Biochemist: The target is a bacterial KOW domain-containing protein: MAPGALADSEVEDVLRRVDAAAVEPRPKLVFAVGQKVKIVDGPFRDFTGTVEEFNPERSRVKVSLSIFGRPVPVVLEPVQLEAA

The starting nanobody is: QVQLQESGGGLVQAGGSLRLSCAASGGTFSRMNMGWFRQAPGKEREFVAASVGRAGTTYYADSVRGRFTISRDNAKNTVYLEMNSLKPEDTAVYYCAAEVLIPLGGGLTTSEIFWGQGTQVTVSS

Predicted structure:
């Protein structure tokens, strides 16, 4: 059998796998209100904060940073955060 | 340890301008959060402005927004406060502050705040 030669049912099966992979959900980043997080990317890299709000549908996490002991809210993406 | 020295204070008439400077030594300046606070007689020390993170993102108290500008020069280890449209209510001792993030391990951090000795700003009517 030459490489790459596929029956019609195998081609449809490969296309189904490609379609599933194209829409395969990425690992969900879930953050709870009150969770402590560390910022790993962006202008606030290395800061630690507390999650105030998580909107996964818009890829937004509102985090309260402590800067000079004062709460400063920032809006970040889940990929910029990791659990502290 | 981080040491901070303010300069540029003085007496100025209302509506005037001053530029404060704060030279930092010790530690890594580009990694410090830098800020200005002020304390008027009989009042608590209050936040004025901050330059935060490597990008130098700025934050201002509502009472000074639009009139004061914080900036930093990492090459000179110096933070500035440019004060315009000064009012008698701005009369205070102005303090430079540095916040240093301290790793605790395991991805956790804390911070330590270092203070300058202050410089007097007096705004006359």
């Amino acid at each position: 059998m030459a490489p790459g030669a596929l029956a019609d049912s195998e081609v449809e099966d490969v296309l189904r796998r490609v379609d599933a992979a194209a829409v395969e959900p990425r690992p969900k980043l879930v953050f709870a209100v009150g969770q402590k997080v560390k910022i790993v990317d962006g202008p606030f890299r290395d800061f630690t904060g507390t999650v105030e709000e998580f909107n996964p549908e818009r890829s937004r996490v509102k985090v309260s940073l402590s800067i000079f002991g004062r709460p400063v809210p920032v809006v970040l993406e889940p990929v910029q955060l990791e659990a502290a | 340890q981080v040491q901070l020295q303010e300069s540029g204070g003085g007496l100025v008439q209302a509506g005037g301008s001053l530029r404060l400077s704060c030279a930092a030594s010790g530690g890594t300046f580009s990694r410090m959060n830098m800020g200005w606070f002020r304390q008027a007689p009989g009042k608590e020390r209050e936040f004025v402005a901050a330059s935060v993170g490597r990008a130098g993102t700025t934050y201002y108290a509502d009472s000074v927004r639009g009139r004061f500008t914080i900036s930093r020069d990492n090459a000179k280890n110096t933070v500035y406060l440019e004060m315009n449209s000064l009012k008698p209510e701005d009369t205070a001792v102005y303090y430079c502050a540095a916040e240093v993030l301290i790793p605790l391990g395991g991805g956790l951090t804390t911070s330590e705040i270092f203070w300058g000795q202050g410089t007097q700003v007096t705004v006359s009517s």

Structural biologist: All the structures and outcomes here are computed, judged at the predicted interface rather than measured.

Biochemist: Numbering each chain sequentially, binder Thr109 in CDR3 grazes target Asp46 and Thr48. Is T109S likely to gain or lose affinity?

Structural biologist: Likely neither; predicted affinity holds, and the parent sequence, our best so far, keeps threonine. Serine retains the hydroxyl and still brushes target Thr48, so the methyl seems to add little in this setting.

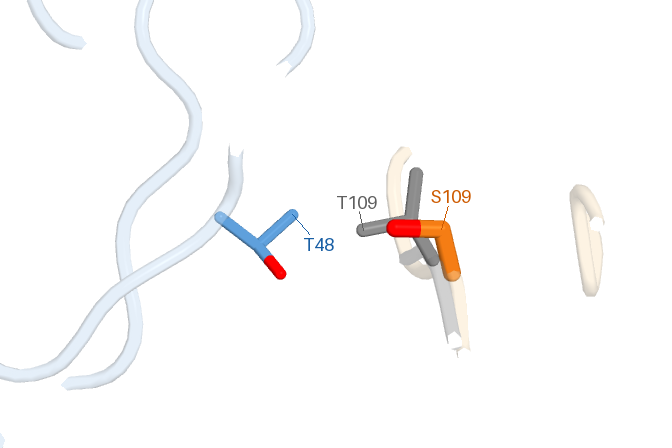
T109S beside target Thr48, with the old side chain gray, the new one orange and the target blue. Here and below, any dashes link polar atoms that lie close in one sampled model; a bond that most other predictions lack is treated as absent in the text.

Biochemist: Binder Arg54 in CDR2 skims target Pro43, and Leu101 in CDR3 rests on target Phe47. Is R54S/L101A expected to keep, gain or lose binding?

Structural biologist: It is expected to keep it, and neither substitution is adopted. Ser54 still skims target Pro43, while Ala101 gives up the packing and only grazes target Asp46. The leucine's bulk may be dispensable.

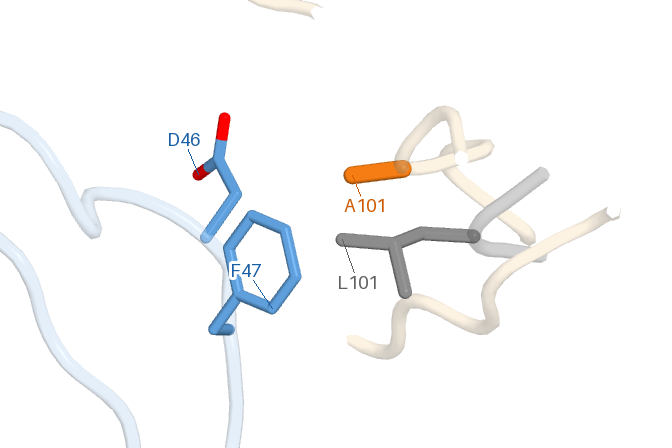
L101A with target Asp46 and Phe47.

Biochemist: Binder Met34 in CDR1 and Gly107 in CDR3 hardly reach target Phe68 and Lys38, respectively. Imagine M34L/G107Y. How does its affinity compare?

Structural biologist: Predicted affinity is higher, and this becomes the parent sequence. Leu34 stays marginal, but Tyr107 lies against target Lys38 and Thr48. Binder Gly106 gains a backbone hydrogen bond to target Lys38, and binder Leu108 gains packing and a backbone-to-backbone bond with target Asp46. Binder Asn33 and Glu99 lose their packing against target Phe47 and Ile67, respectively. The tyrosine plausibly fills unused surface, though this design cannot separate the two substitutions.

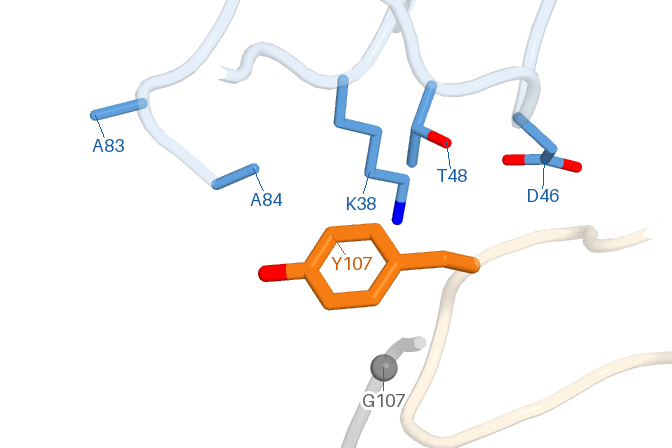
G107Y with target Lys38, Asp46, Thr48, Ala83 and Ala84.

Biochemist: Binder Leu101 still rests on target Phe47. Would L101P make the binder better?

Structural biologist: Probably not; it looks worse, so leucine stays. No reliable pose emerges, leaving no contacts to interpret. Since alanine is tolerated alongside R54S, I suspect proline's constrained backbone more than the lost bulk.

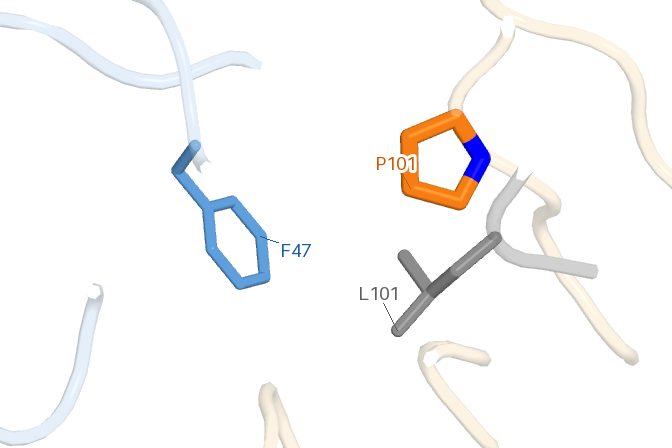
L101P with target Phe47.

Biochemist: Binder Gly105 in CDR3 has no consistent target contact. With G105P, would you call the result a stronger or weaker binder?

Structural biologist: Stronger, by prediction, and proline joins the parent sequence. It makes no consistent contact either, but its surroundings shift. Binder Tyr107 gains packing with target Val37 and a backbone hydrogen bond to target Thr48, and binder Glu99 regains target Ile67. The recently gained contacts of binder Gly106 and Leu108 disappear. Proline may stiffen the loop in a shape that seats the tyrosine better.

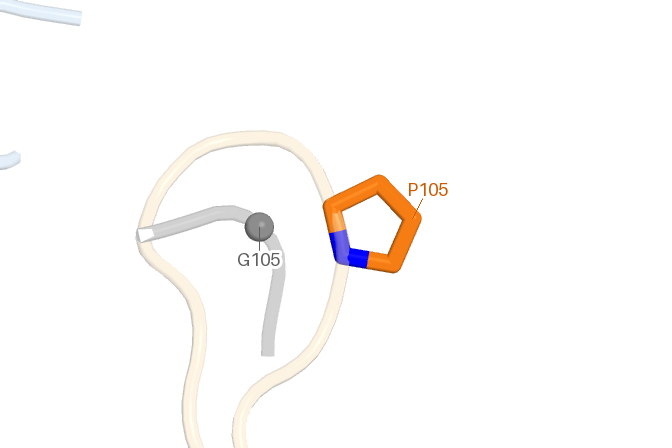
G105P, with no target residue close enough to draw.

Biochemist: Binder Asn33 in CDR1 sits against target Phe47 and Phe68, while Gly53 in CDR2 brushes target Phe47. Assess whether N33Y/G53V is likely to gain or lose affinity.

Structural biologist: It is predicted to lose a great deal, and is set aside. Tyr33 meets both rings, while Val53 has no stable contact. Binder Arg54 gains a hydrogen bond to the backbone of target Arg45, but binder Glu99 loses target Ile67, and binder Tyr107 its bond to target Thr48. Added bulk at either position could be displacing the loops.

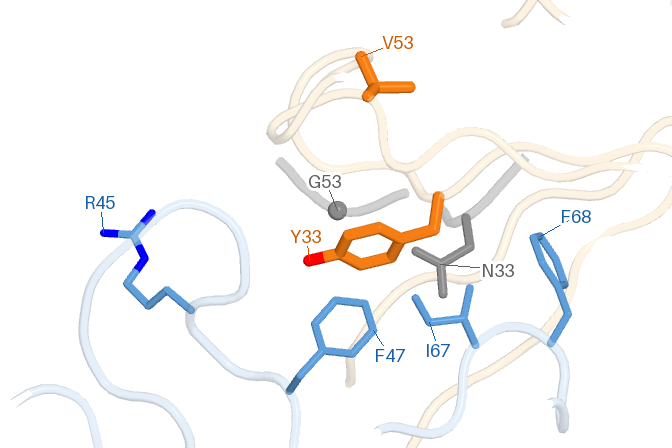
N33Y/G53V with target Arg45, Phe47, Ile67 and Phe68.

Biochemist: Binder Tyr107 now lies across target Val37, Lys38, Glu82, Ala83 and Ala84, hydrogen-bonding to Glu82 and, through its backbone, to Thr48. Should we expect Y107G to keep, gain or lose binding?

Structural biologist: Expect it to lose binding, so tyrosine stays. Glycine only grazes target Lys38, and binder Leu108 comes off target Lys36. This single reversal supports a real contribution from the tyrosine, probably through its broad contact.

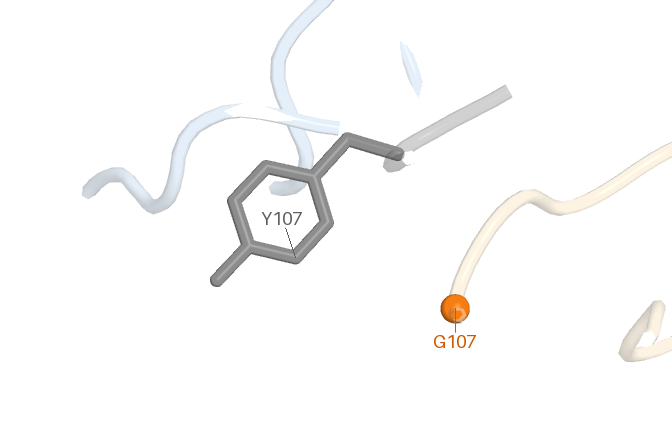
Y107G, with no target residue near enough to show.

Biochemist: Imagine a design differing from the parent sequence only by L101G, removing the side chain that meets target Phe47. How does its affinity compare?

Structural biologist: Far lower in the prediction, and leucine is kept. The binder cannot be placed with confidence. With alanine apparently tolerated and both proline and glycine unfavorable, this position may need a backbone that is neither kinked nor too flexible.

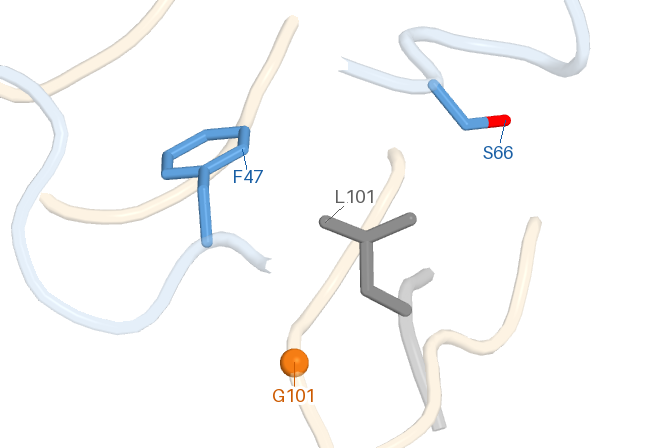
L101G with target Phe47 and Ser66.

Biochemist: Binder Gly53 makes only glancing contact with target Phe47. Would G53R improve the binder?

Structural biologist: Probably not; it looks unchanged, and glycine remains. Arg53 leans on target Phe47, and binder Arg54 gains a salt bridge to target Asp46, but binder Glu99 loses target Ile67. These changes may cancel. The position evidently has room for a long, flexible side chain.

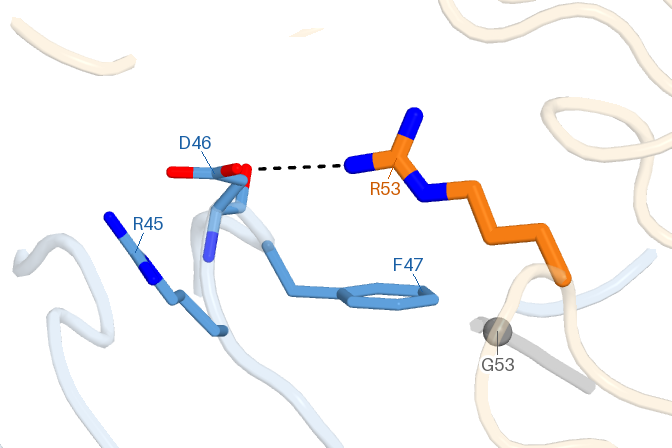
G53R with target Arg45, Asp46 and Phe47.

Biochemist: Binder Tyr59 in CDR2 contacts target Phe44 and Val72. Glu99 in CDR3 sits against target Ile67 and Phe68 and hydrogen-bonds to the latter's backbone. Would Y59M/E99Y be stronger or weaker?

Structural biologist: Much weaker, as modelled, so both are dropped. There is no trustworthy pose. Replacing a glutamate that bonds to the target backbone with a bulky ring could be costly, but so could losing the aromatic side chain at 59.

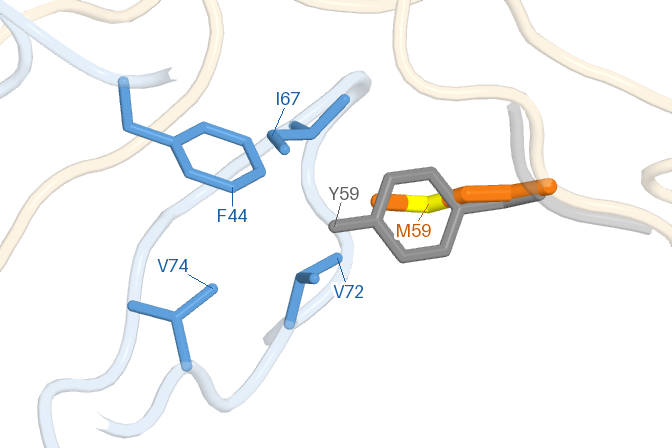
Y59M laid onto the parent's pose, with target Phe44, Ile67, Val72 and Val74.

Biochemist: Return to binder Tyr107, spanning the target patch around Lys38 and Glu82. Is Y107S likely to gain or lose affinity?

Structural biologist: The prediction is a loss, and tyrosine is retained. Serine still hydrogen-bonds to target Glu82, but the ring's packing is gone, and binder Leu108 leaves target Lys36. A hydroxyl alone seems insufficient.

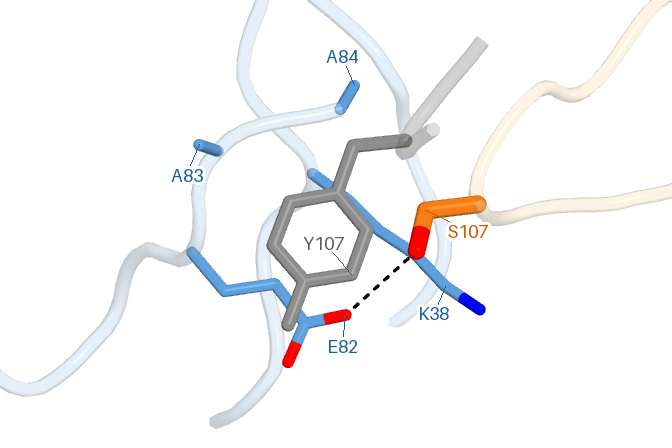
Y107S with target Lys38, Glu82, Ala83 and Ala84.

Biochemist: In the present parent sequence, binder Thr109 hydrogen-bonds to target Thr48. Is T109N expected to keep, gain or lose binding?

Structural biologist: It is expected to lose binding and is not adopted. Asparagine touches target Thr48 without that bond, and binder Tyr107 loses its backbone bond to the same residue. The longer amide probably fits this spot less well than a short hydroxyl side chain.

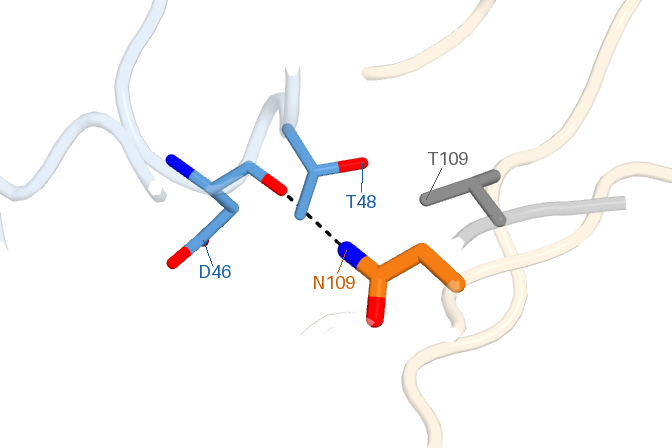
T109N with target Asp46 and Thr48.

Biochemist: Binder Leu34 scarcely meets target Phe68. Suppose the only difference is L34M. How does affinity compare?

Structural biologist: Computed affinity is roughly unchanged, so leucine stays. Methionine is just as peripheral to target Phe68. Together with Y107G, this points to the tyrosine as the source of the M34L/G107Y gain.

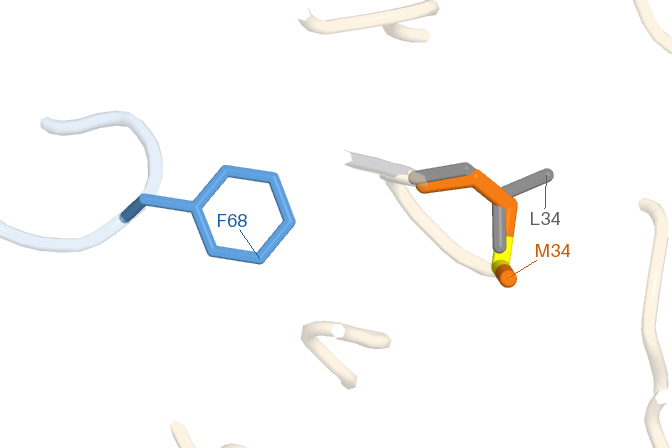
L34M with target Phe68.

Biochemist: Binder Asn33 meets target Phe47 and Phe68, and binder Tyr107 covers the patch around target Glu82. Would N33H/Y107K make a better binder?

Structural biologist: Probably not; it looks far worse, and neither is kept. His33 still meets both rings. Lys107 forms a salt bridge with target Glu82 and lies against it, but abandons the rest of the patch. Binder Leu101 picks up target Asp46, and binder Leu108 trades target Lys36 for Ala84. A charge pair may be a poor replacement for broad packing, although histidine could share the blame.

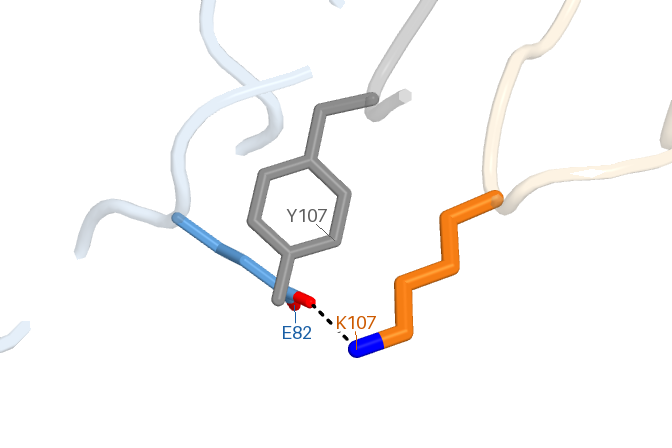
Y107K with target Glu82.

Biochemist: Binder Glu99 contacts target Ile67 and Phe68, including that backbone hydrogen bond. With E99W alone, is the binder stronger or weaker?

Structural biologist: It is predicted to be much weaker, so glutamate stays. Without a dependable pose I can only infer why: tryptophan cannot accept a hydrogen bond as a carboxylate does, and may crowd the target loop. That also fits Y59M/E99Y.

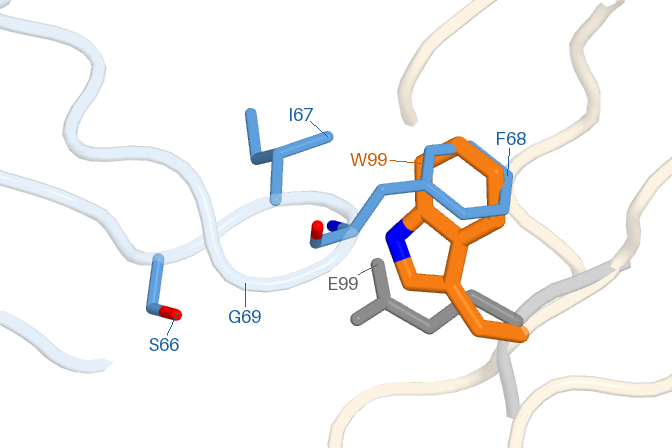
E99W laid onto the parent's pose, with target Ser66, Ile67, Phe68 and Gly69.

Biochemist: Take binder Thr109 and its hydrogen bond to target Thr48 again. Assess whether T109V is likely to gain or lose affinity.

Structural biologist: It loses predicted affinity, and threonine remains. Valine only brushes target Thr48. It has nearly threonine's shape but no hydroxyl, whereas serine, tolerated in the starting sequence, has one. The hydroxyl is probably what counts.

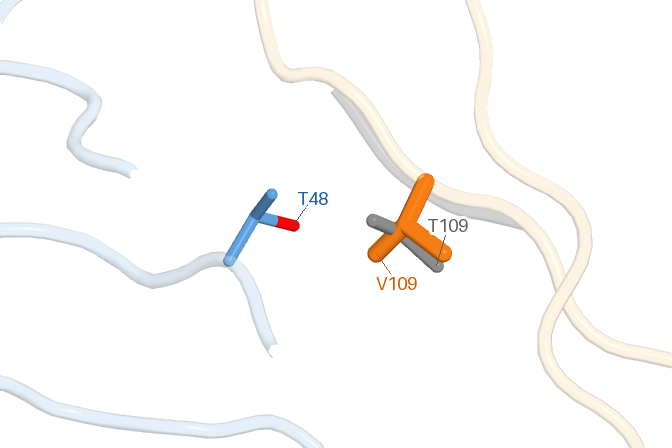
T109V with target Thr48.

Biochemist: In CDR3, Ala97 touches target Phe68 and Leu108 rests on target Lys36. Do you expect A97M/L108Y to keep, gain or lose binding?

Structural biologist: I expect a large loss, and the parent sequence stands. The prediction settles on no convincing arrangement. Methionine might take up space that target Phe68 needs, but its effect cannot be separated from the tyrosine's.

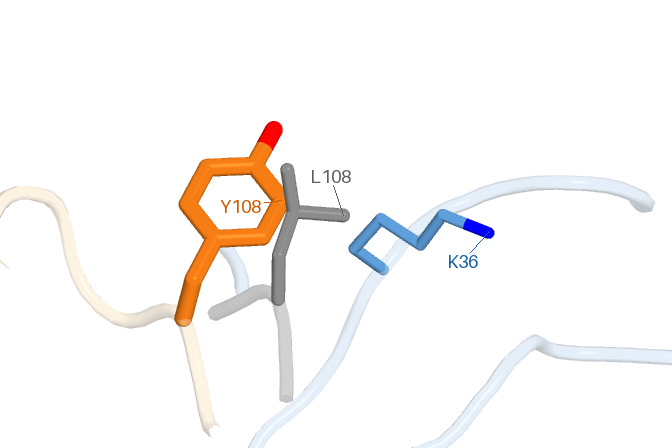
L108Y laid onto the parent's pose, with target Lys36.

Biochemist: Binder Val52 in CDR2 nestles against target Phe44, Phe47 and Ile67. Would you call V52F stronger or weaker?

Structural biologist: Stronger, as predicted, and it is carried forward. Phe52 keeps those partners and reaches target Val72, probably filling the hydrophobic patch more completely. Binder Arg54 gains packing with target Pro43 and Arg45, plus a backbone-to-backbone hydrogen bond with Pro43. Binder Ala55 loses target Pro43, and binder Glu99 loses target Ile67.

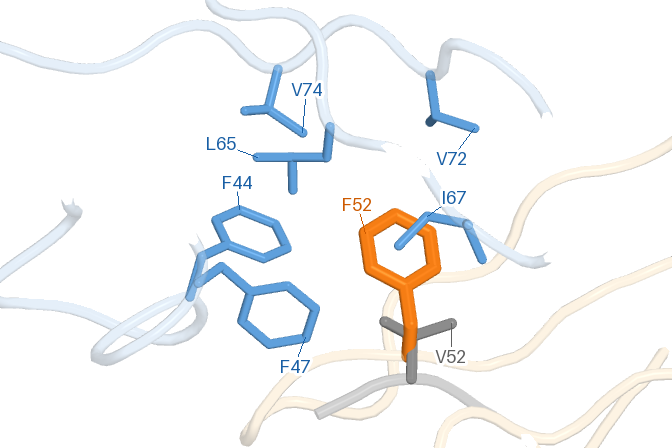
V52F with target Phe44, Phe47, Leu65, Ile67, Val72 and Val74.

Biochemist: Which design is best overall?

Structural biologist: M34L/V52F/G105P/Y107 is the combination to look for in the sequence, with Y107 arising from G107Y. It is predicted to be far better than the start, with moderate confidence in its interface: QVQLQESGGGLVQAGGSLRLSCAASGGTFSRMNLGWFRQAPGKEREFVAASFGRAGTTYYADSVRGRFTISRDNAKNTVYLEMNSLKPEDTAVYYCAAEVLIPLPGYLTTSEIFWGQGTQVTVSS

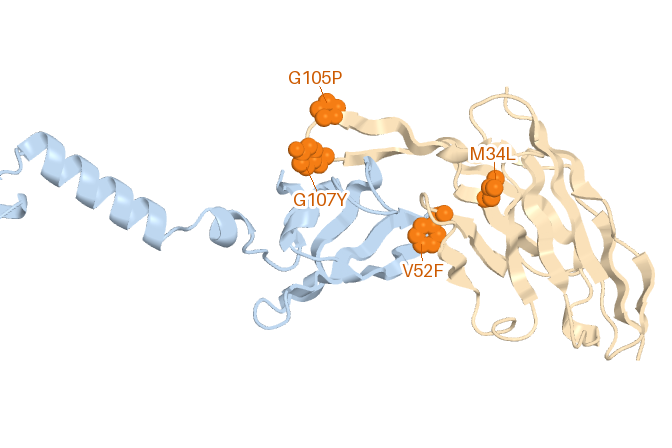
The whole final complex, with the target pale blue, the binder pale orange and side chains that differ from the start as orange spheres.

Biochemist: What does this target want from a binder?

Structural biologist: The predictions favor aromatic side chains at two binder positions: Phe52 against the target's hydrophobic Phe44, Phe47, Ile67 and Val72, and Tyr107 across target Val37, Lys38 and Glu82 through Ala84. Proline at binder position 105 seems to help indirectly, by shaping CDR3, and a small hydroxyl side chain at 109 suits target Thr48.

They also favor preserving the pocket around target Phe68, formed by binder Asn33, Phe37, Ala50, Ala97, Glu99 and Ile113, with the glutamate bonding to the target backbone. Every design with a larger residue at 33, 97 or 99 fares far worse, though only E99W isolates the effect. Besides bulk there, they argue against glycine or proline at binder position 101, shrinking Tyr107, and removing the hydroxyl at 109.